# Substitutions in a nanobody against a Rhizobium sigma-70 region 2 protein

Target sequence: MEQSHESVRENIVTNISRHRRLKAEIEELGPTFRSLAQALCKNPADAEDLVQELMAVTFANLDRFPDGMSLKSWMFENMYDSFRRKFDISK

Starting nanobody (VHH): EVQLVESGGGLVQPGGSLRLSCAASGFSPGNIQVIGWVRRAPGKGEELVAYIFIFYGSTDYADSVKGRFTISADISKNTAYLQMNSLRVEDTAVYYCAKFEDVDDTVTEHWGQGTLVTVSS

In silico complex, binder last:
């Protein structure tokens, strides 16, 4: 007798599909944000640290990404916040 | 080959704690993967209790367990955990671990055999 996992499966598969789409969009935006990090930071190592921080924060918070906001705008906010936390020592 | 081994179930008094483990054969860094806990209480349907995106770390919980249960993963041990605190009689169920993996835009799924949790005075 087949167990009905349909409701659970639908919930998780929907969330996986959303994450798949967002992951592809985030990766497509990689060059844009790497260029921005290089423009913000004085050296390549700090820029790479900033990009790694951006990616970690963005992926960890995908469930909180507002549907009405553009992903690019949201990632800009994340990068600027990360930059201020890691590197900005004056206002 | 994916194998899921659940452990940690048992009999506990209301207010007690248990930690369920779900040992997998491995996690593939390049694929989106989710470990979830699903429970089936006597005479009731299935409820998705909690899940975690393994490498991303995103989690979610059923409203009935928020604040009491915590899902986590130890990638180095290929294991996901469900910490269950402040247990209630209504948490009595068979708890199943399930792994979902996105492989080339197809979601595969694997289920454990289940572990019984009984909350009773």
């Amino acid at each position: 007798m087949e167990q009905s996992h349909e409701s659970v499966r639908e919930n998780i598969v929907t969330n996986i599909s959303r994450h798949r789409r967002l992951k592809a969009e985030i990766e497509e935006l990689g060059p844009t944000f790497r260029s921005l990090a290089q423009a913000l930071c004085k050296n390549p190592a700090d820029a790479e640290d900033l990009v790694q921080e951006l990616m970690a924060v963005t992926f960890a918070n995908l469930d909180r990404f507002p549907d009405g906001m553009s992903l690019k705008s949201w990632m800009f906010e994340n990068m600027y916040d990360s930059f201020r936390r890691k590197f900005d020592i004056s206002k | 080959e994916v194998q899921l081994v659940e452990s940690g179930g048992g009999l506990v008094q209301p207010g007690g704690s248990l930690r369920l483990s779900c040992a997998a054969s491995g996690f593939s860094p390049g694929n989106i993967q989710v470990i979830g806990w699903v429970r089936r209480a006597p005479g009731k349907g299935e409820e998705l209790v909690a899940y975690i995106f393994i490498f991303y770390g995103s989690t979610d919980y059923a409203d009935s367990v928020k604040g009491r249960f915590t899902i986590s993963a130890d990638i180095s041990k290929n294991t996901a955990y469900l910490q269950m605190n402040s247990l209630r009689v209504e948490d009595t169920a068979v708890y199943y671990c399930a792994k979902f993996e996105d492989v080339d835009d197809t979601v595969t799924e694997h289920w454990g055999q289940g572990t019984l949790v009984t909350v009773s005075s």

The target is an RNA polymerase sigma-70 region 2 domain-containing protein from Rhizobium, or possibly one domain of it. Residues are numbered sequentially along each chain, not by an antibody scheme. All structures and binding effects described here are computed, and none has been measured.

The site is mostly helical. Target V8, I12, V13 and I16 form a hydrophobic strip, bordered by R9, N15, H19 and R20, with F59 nearby. The binder covers the strip with its three complementarity-determining regions (CDRs) and framework residues V38 and L48, while other framework residues meet the target's N-terminal loop at Q3 and H5.

Each variant is built on and compared with the template, meaning the best design so far.

## Variant 1: D105E and V107S

In CDR3, D105 forms a salt bridge with target R20, and V107 rests against target V13 and I16. The variant underperforms in silico. It yields no reliable pose, so its contacts are unknown, but a small polar serine is probably a poor cover for the hydrophobic strip.

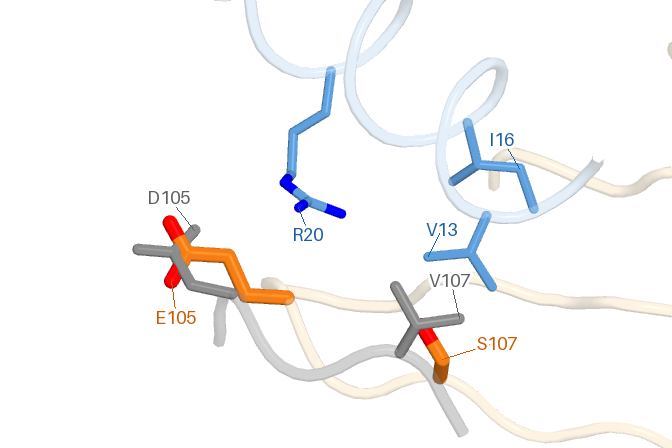
V107S and D105E are shown near target V13, I16 and R20, with old side chains in gray, new ones in orange and target residues in blue. Dashes in these pictures mark polar contacts in a single prediction; some don't hold up in repeat predictions, and the text doesn't count them.

## Variant 2: V34F and E109W

V34 in CDR1 touches target I12 and I16, while E109 in CDR3 pairs with target R9. Placing aromatic rings at both positions is predicted to diminish binding sharply. The model cannot place this binder with confidence. Tryptophan removes the charge that complements R9, and either ring may crowd the interface.

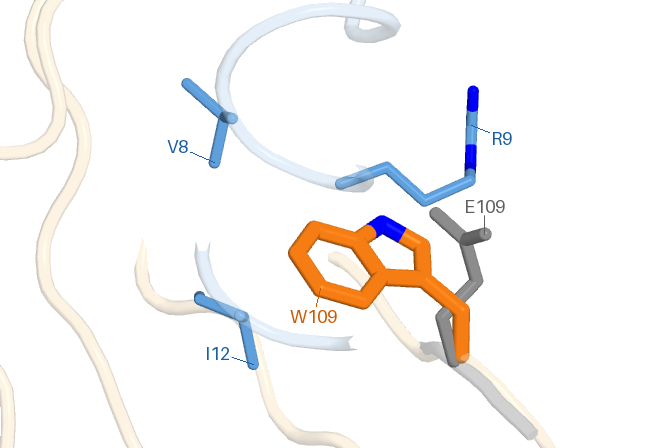
E109W is shown near target V8, R9 and I12, with the variant laid onto the template's pose.

## Variant 3: F100L and E109W

Binder F100 lies against target R9 and I12, beside the salt bridge from binder E109 to R9. This variant is a far poorer predicted binder, and its binding mode is unresolved. A second large loss involving E109W casts suspicion on the tryptophan, although losing the F100 ring could also contribute.

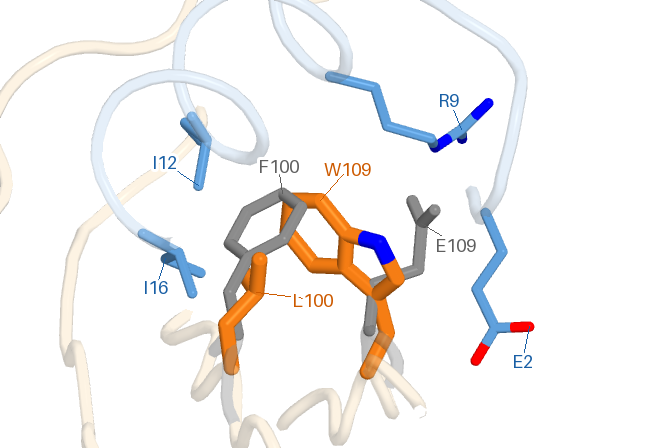
F100L and E109W are shown with target R9, I12 and I16.

## Variant 4: D102G and D105G

Both CDR3 aspartates form salt bridges with target R20, and D102 also touches target I16. With glycine at both positions, the nanobody is less likely to bind, by the model. No dependable complex emerges. Plausibly, R20 is left without an acidic partner, and a more flexible loop costs more to order on binding.

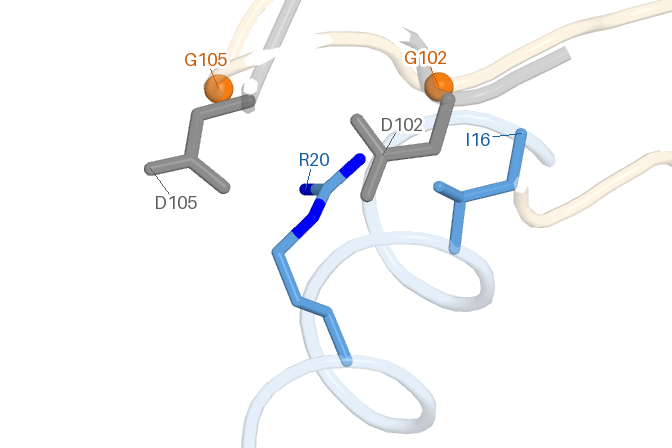
D102G and D105G are shown with target I16 and R20.

## Variant 5: Y56Q and S58R

In CDR2, Y56 leans on target H19 and F59, and S58 hydrogen-bonds to the backbone of target A60. The pair of substitutions is predicted to diminish binding. The new contacts cannot be assigned, but glutamine gives up an aromatic surface, and arginine may be too long for a position so near the target backbone.

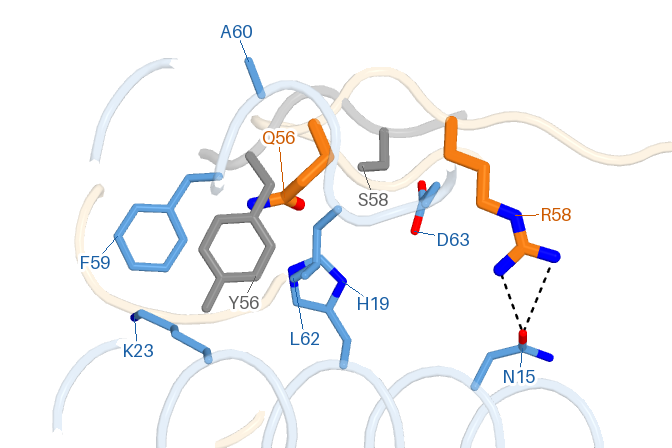
Y56Q and S58R are shown with target H19, K23, F59, A60 and D63.

## Variant 6: S58R and D102T

Binder S58 bonds to the target backbone at A60, while binder D102 touches target I16 and pairs with R20. The variant underperforms by a wide margin in silico and has no trustworthy pose. Added bulk at 58 and lost charge at 102 may both matter, and their effects cannot be separated.

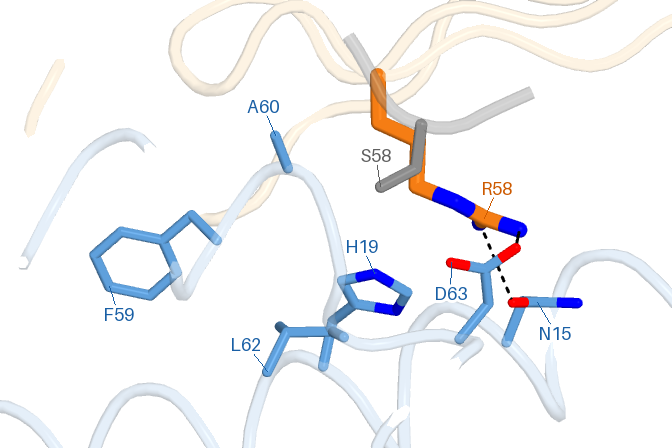
S58R is shown with target H19, F59, A60, L62 and D63.

## Variant 7: S58H and E109Q

These substitutions replace the serine bonded to target A60 and the glutamate paired with target R9. The result is a poorer predicted binder, so the starting design remains the template. The variant's pose is uncertain. Glutamine keeps roughly the shape of glutamate without its charge, which hints that charge matters at 109, though histidine at 58 could equally be responsible.

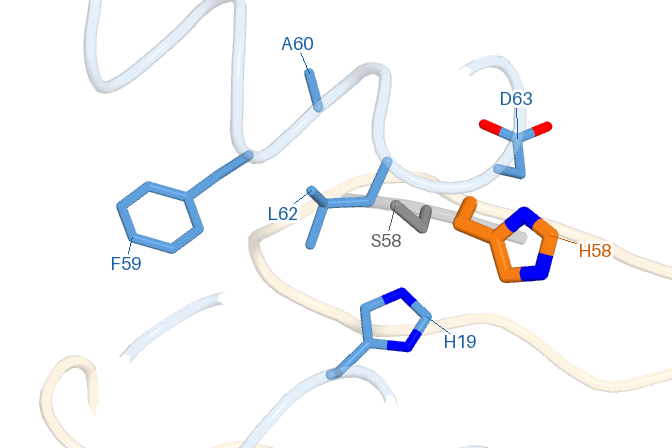
S58H is shown with target H19, F59, A60 and D63.

## Variant 8: Y56E and E109D

Binder Y56 contacts target H19 and F59, and binder E109 forms the salt bridge to target R9. This variant outperforms the starting design in silico and becomes the template.

E56 stays against F59 and gains a salt bridge to target K23, while the shorter D109 still pairs with R9. Elsewhere, binder S58 gains a hydrogen bond to the backbone of target D63, and binder I32 loses contact with H19. The added charge pair is a likely source of the gain, although neither substitution is tested alone.

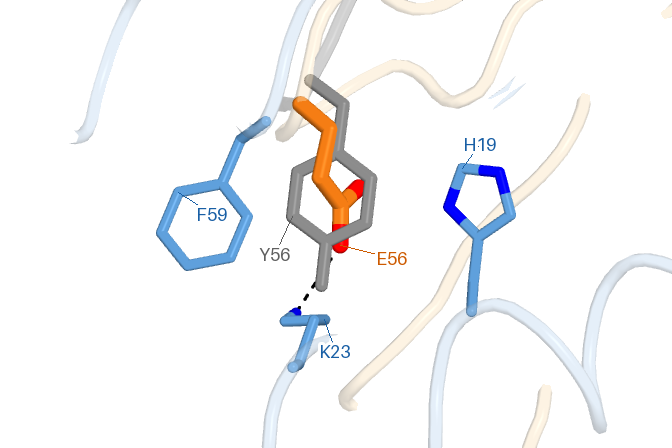
Y56E is shown with target H19, K23 and F59.

## Variant 9: G57F and S58H

In the template's CDR2, G57 only grazes target A60. S58 sits against A60 and hydrogen-bonds to both the backbone and side chain of target D63. By the model, the variant is less likely to bind.

F57 finds no lasting target contact, and H58 touches D63 without the hydrogen bonds. Binder E56 shifts its packing from target F59 to H19, and binder F100 gains contact with target I16. The larger side chains appear to give up polar bonds for little in return.

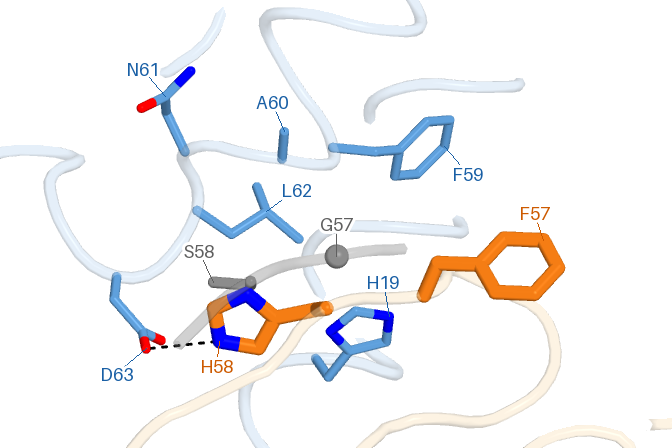
G57F and S58H are shown with target H19, F59, A60 and D63.

## Variant 10: E56D and D105E

Binder E56 touches target F59 and pairs with K23, while binder D105 pairs with target R20. Exchanging the lengths of the two acids is predicted to diminish binding.

D56 hydrogen-bonds to target H19 but no longer reaches K23 or F59. E105 touches R20 without a salt bridge, and binder S58 loses its bond to the backbone of target D63. Net charge is unchanged, so the loss probably reflects geometry, perhaps the shorter reach at 56.

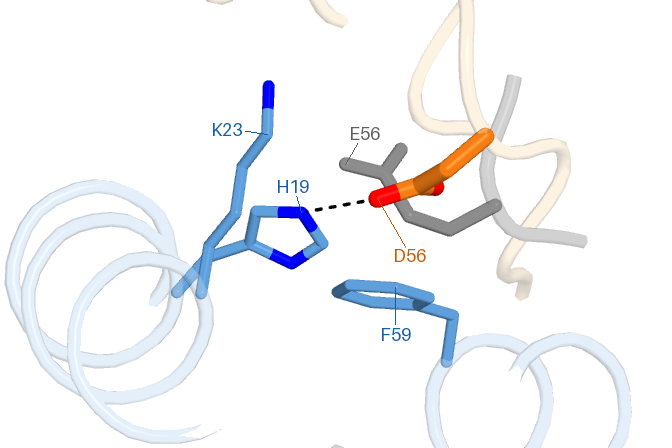
E56D is shown with target H19, K23 and F59.

## Variant 11: S58D and D105Y

Binder S58 contacts target A60 and bonds to D63, and binder D105 forms a salt bridge with target R20. The variant underperforms the template in silico.

D58 hydrogen-bonds to target H19 but brings its negative charge close to that of D63. Y105 lies on R20 with no charge to pair, and binder E56 loses contact with target F59. Repulsion from D63 is a plausible contributor.

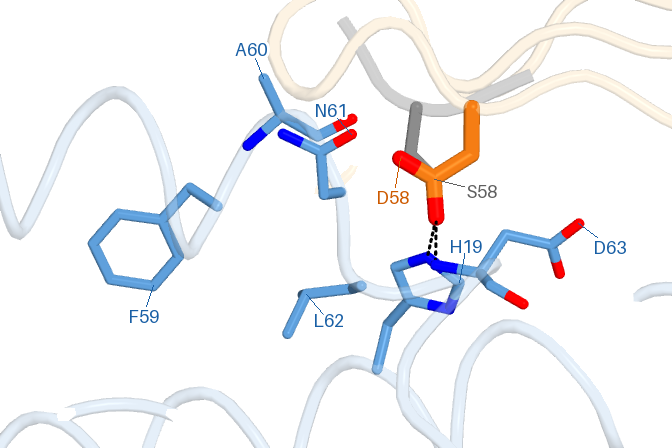
S58D is shown with target H19, F59, A60 and D63.

## Variant 12: I32V and F53L

I32 in CDR1 contacts target I16 and R20, and F53 in CDR2 lies across target N15, I16 and H19. The model finds this variant far less likely to bind and settles on no clear pose. Both replacements remain hydrophobic but are smaller, suggesting that the surface around I16 needs side chains of sufficient size and suitable shape.

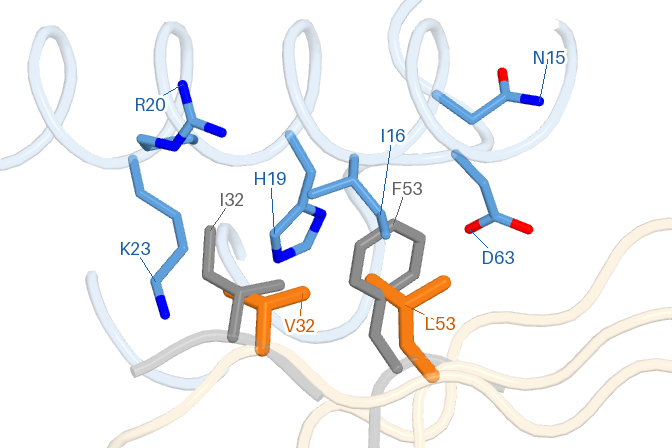
I32V and F53L are shown with target N15, I16, H19 and R20.

## Variant 13: V34L and S58T

Binder V34 touches target I12 and I16, while binder S58 engages target A60 and D63. Adding one carbon to each is predicted to boost binding, and both substitutions enter the template.

L34 contacts only I12, and T58 hydrogen-bonds to the backbone of target F59. Binder I32 and E56 both gain contact with target H19, and E56 also hydrogen-bonds to it. In exchange, I32 leaves I16, and binder Y51 loses its contact with I12 and its hydrogen bond to target N15. Closer engagement of H19 may outweigh these losses, but neither substitution can be credited alone.

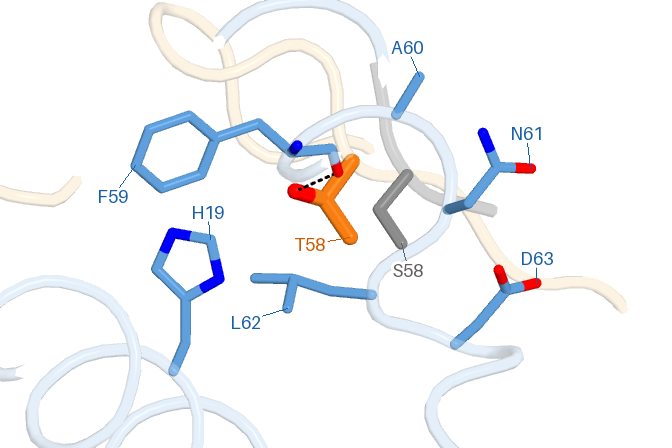
S58T is shown with target H19, F59, A60 and D63.

## Variant 14: F53T and T58V

Binder F53 covers target I16 and H19, and binder T58 bonds to the backbone of target F59. This combination is a much poorer predicted binder, with no credible docked structure. Valine resembles threonine in shape but lacks its hydroxyl, and threonine is much smaller than phenylalanine. The variant therefore probably loses both a polar anchor and aromatic packing.

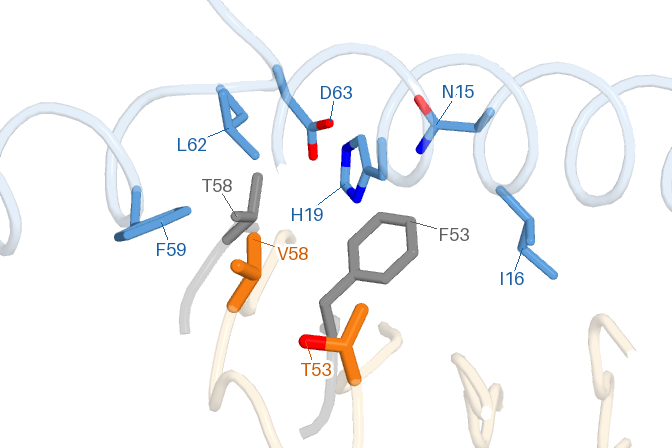
F53T and T58V are shown with target I16, H19 and F59.

## Variant 15: D105E and T106I

In CDR3, D105 forms a salt bridge with target R20, whereas T106 has no persistent target contact. The variant outperforms in silico and becomes the template.

E105 touches R20 without the salt bridge, and I106 makes no stable contact, so the contacts do not explain the gain. The salt bridge from 105 appears dispensable here. This suggests that V107S and E56D, the earlier partners of D105E, may have caused the losses in variants 1 and 10.

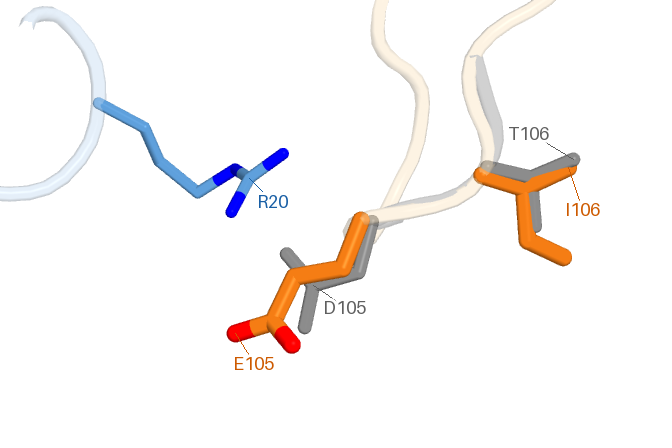
D105E and T106I are shown with target R20.

## Variant 16: Y51F and F53H

In CDR2, Y51 rests against target N15, and F53 against target I16 and H19. These substitutions are predicted to diminish binding greatly, and the template is kept. The pose is too uncertain to read. Histidine is smaller and more polar than phenylalanine and may suit I16 poorly, although the missing hydroxyl at 51 could also matter.

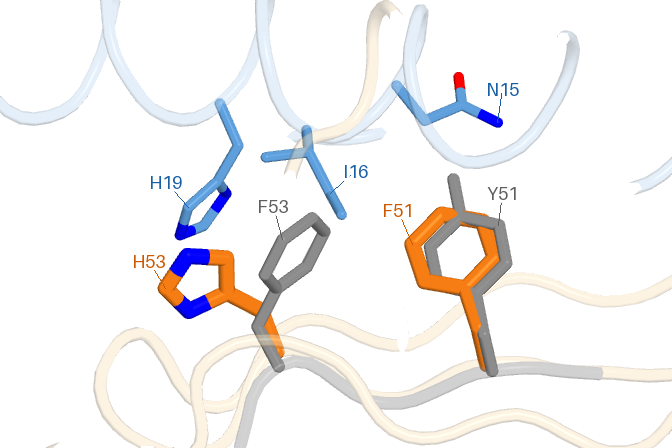
Y51F and F53H are shown near target N15, I16 and H19, with the variant laid onto the template's pose.

## The resulting design

The best design is variant 15: EVQLVESGGGLVQPGGSLRLSCAASGFSPGNIQLIGWVRRAPGKGEELVAYIFIFEGTTDYADSVKGRFTISADISKNTAYLQMNSLRVEDTAVYYCAKFEDVDEIVTDHWGQGTLVTVSS

It carries V34L, Y56E, S58T, D105E, T106I and E109D. It is a far better predicted binder than the starting nanobody, and its interface is modelled with moderate confidence.

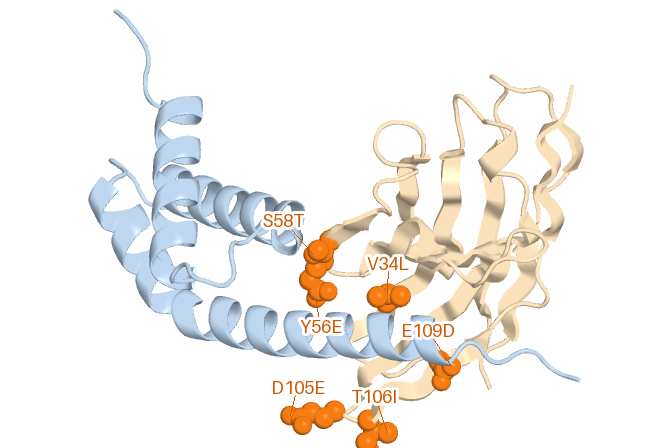
The whole complex is shown with the target in pale blue, the binder in pale orange and the side chains that differ from the start as orange spheres.

## What this target wants from a binder

Because the substitutions come in pairs, preferences at single positions are inferences. The predictions favor hydrophobic cover over target V8, I12 and I16, supplied by binder L34, V38, L48, F53, F100 and V107. Phenylalanine at 53 has the strongest support, since every variant replacing it fares far worse. At the edges, binder I32 lies against target H19, R20 and K23, while framework E46, Y96 and W111, which are never varied, contact target H5.

Around the strip, the predictions favor binder acids facing the target's basic residues: D109 at R9, D102 at R20, and E56, with the reach of a glutamate, at K23. At binder position 58 they favor a small hydroxyl side chain, threonine or serine, that can bond to the target backbone.

By the same predictions, the changes to avoid in the binder are smaller or more polar residues over the strip, loss of the acid at 102 or 109, a shorter acid at 56, and a bulky, acidic or purely hydrophobic side chain at 58.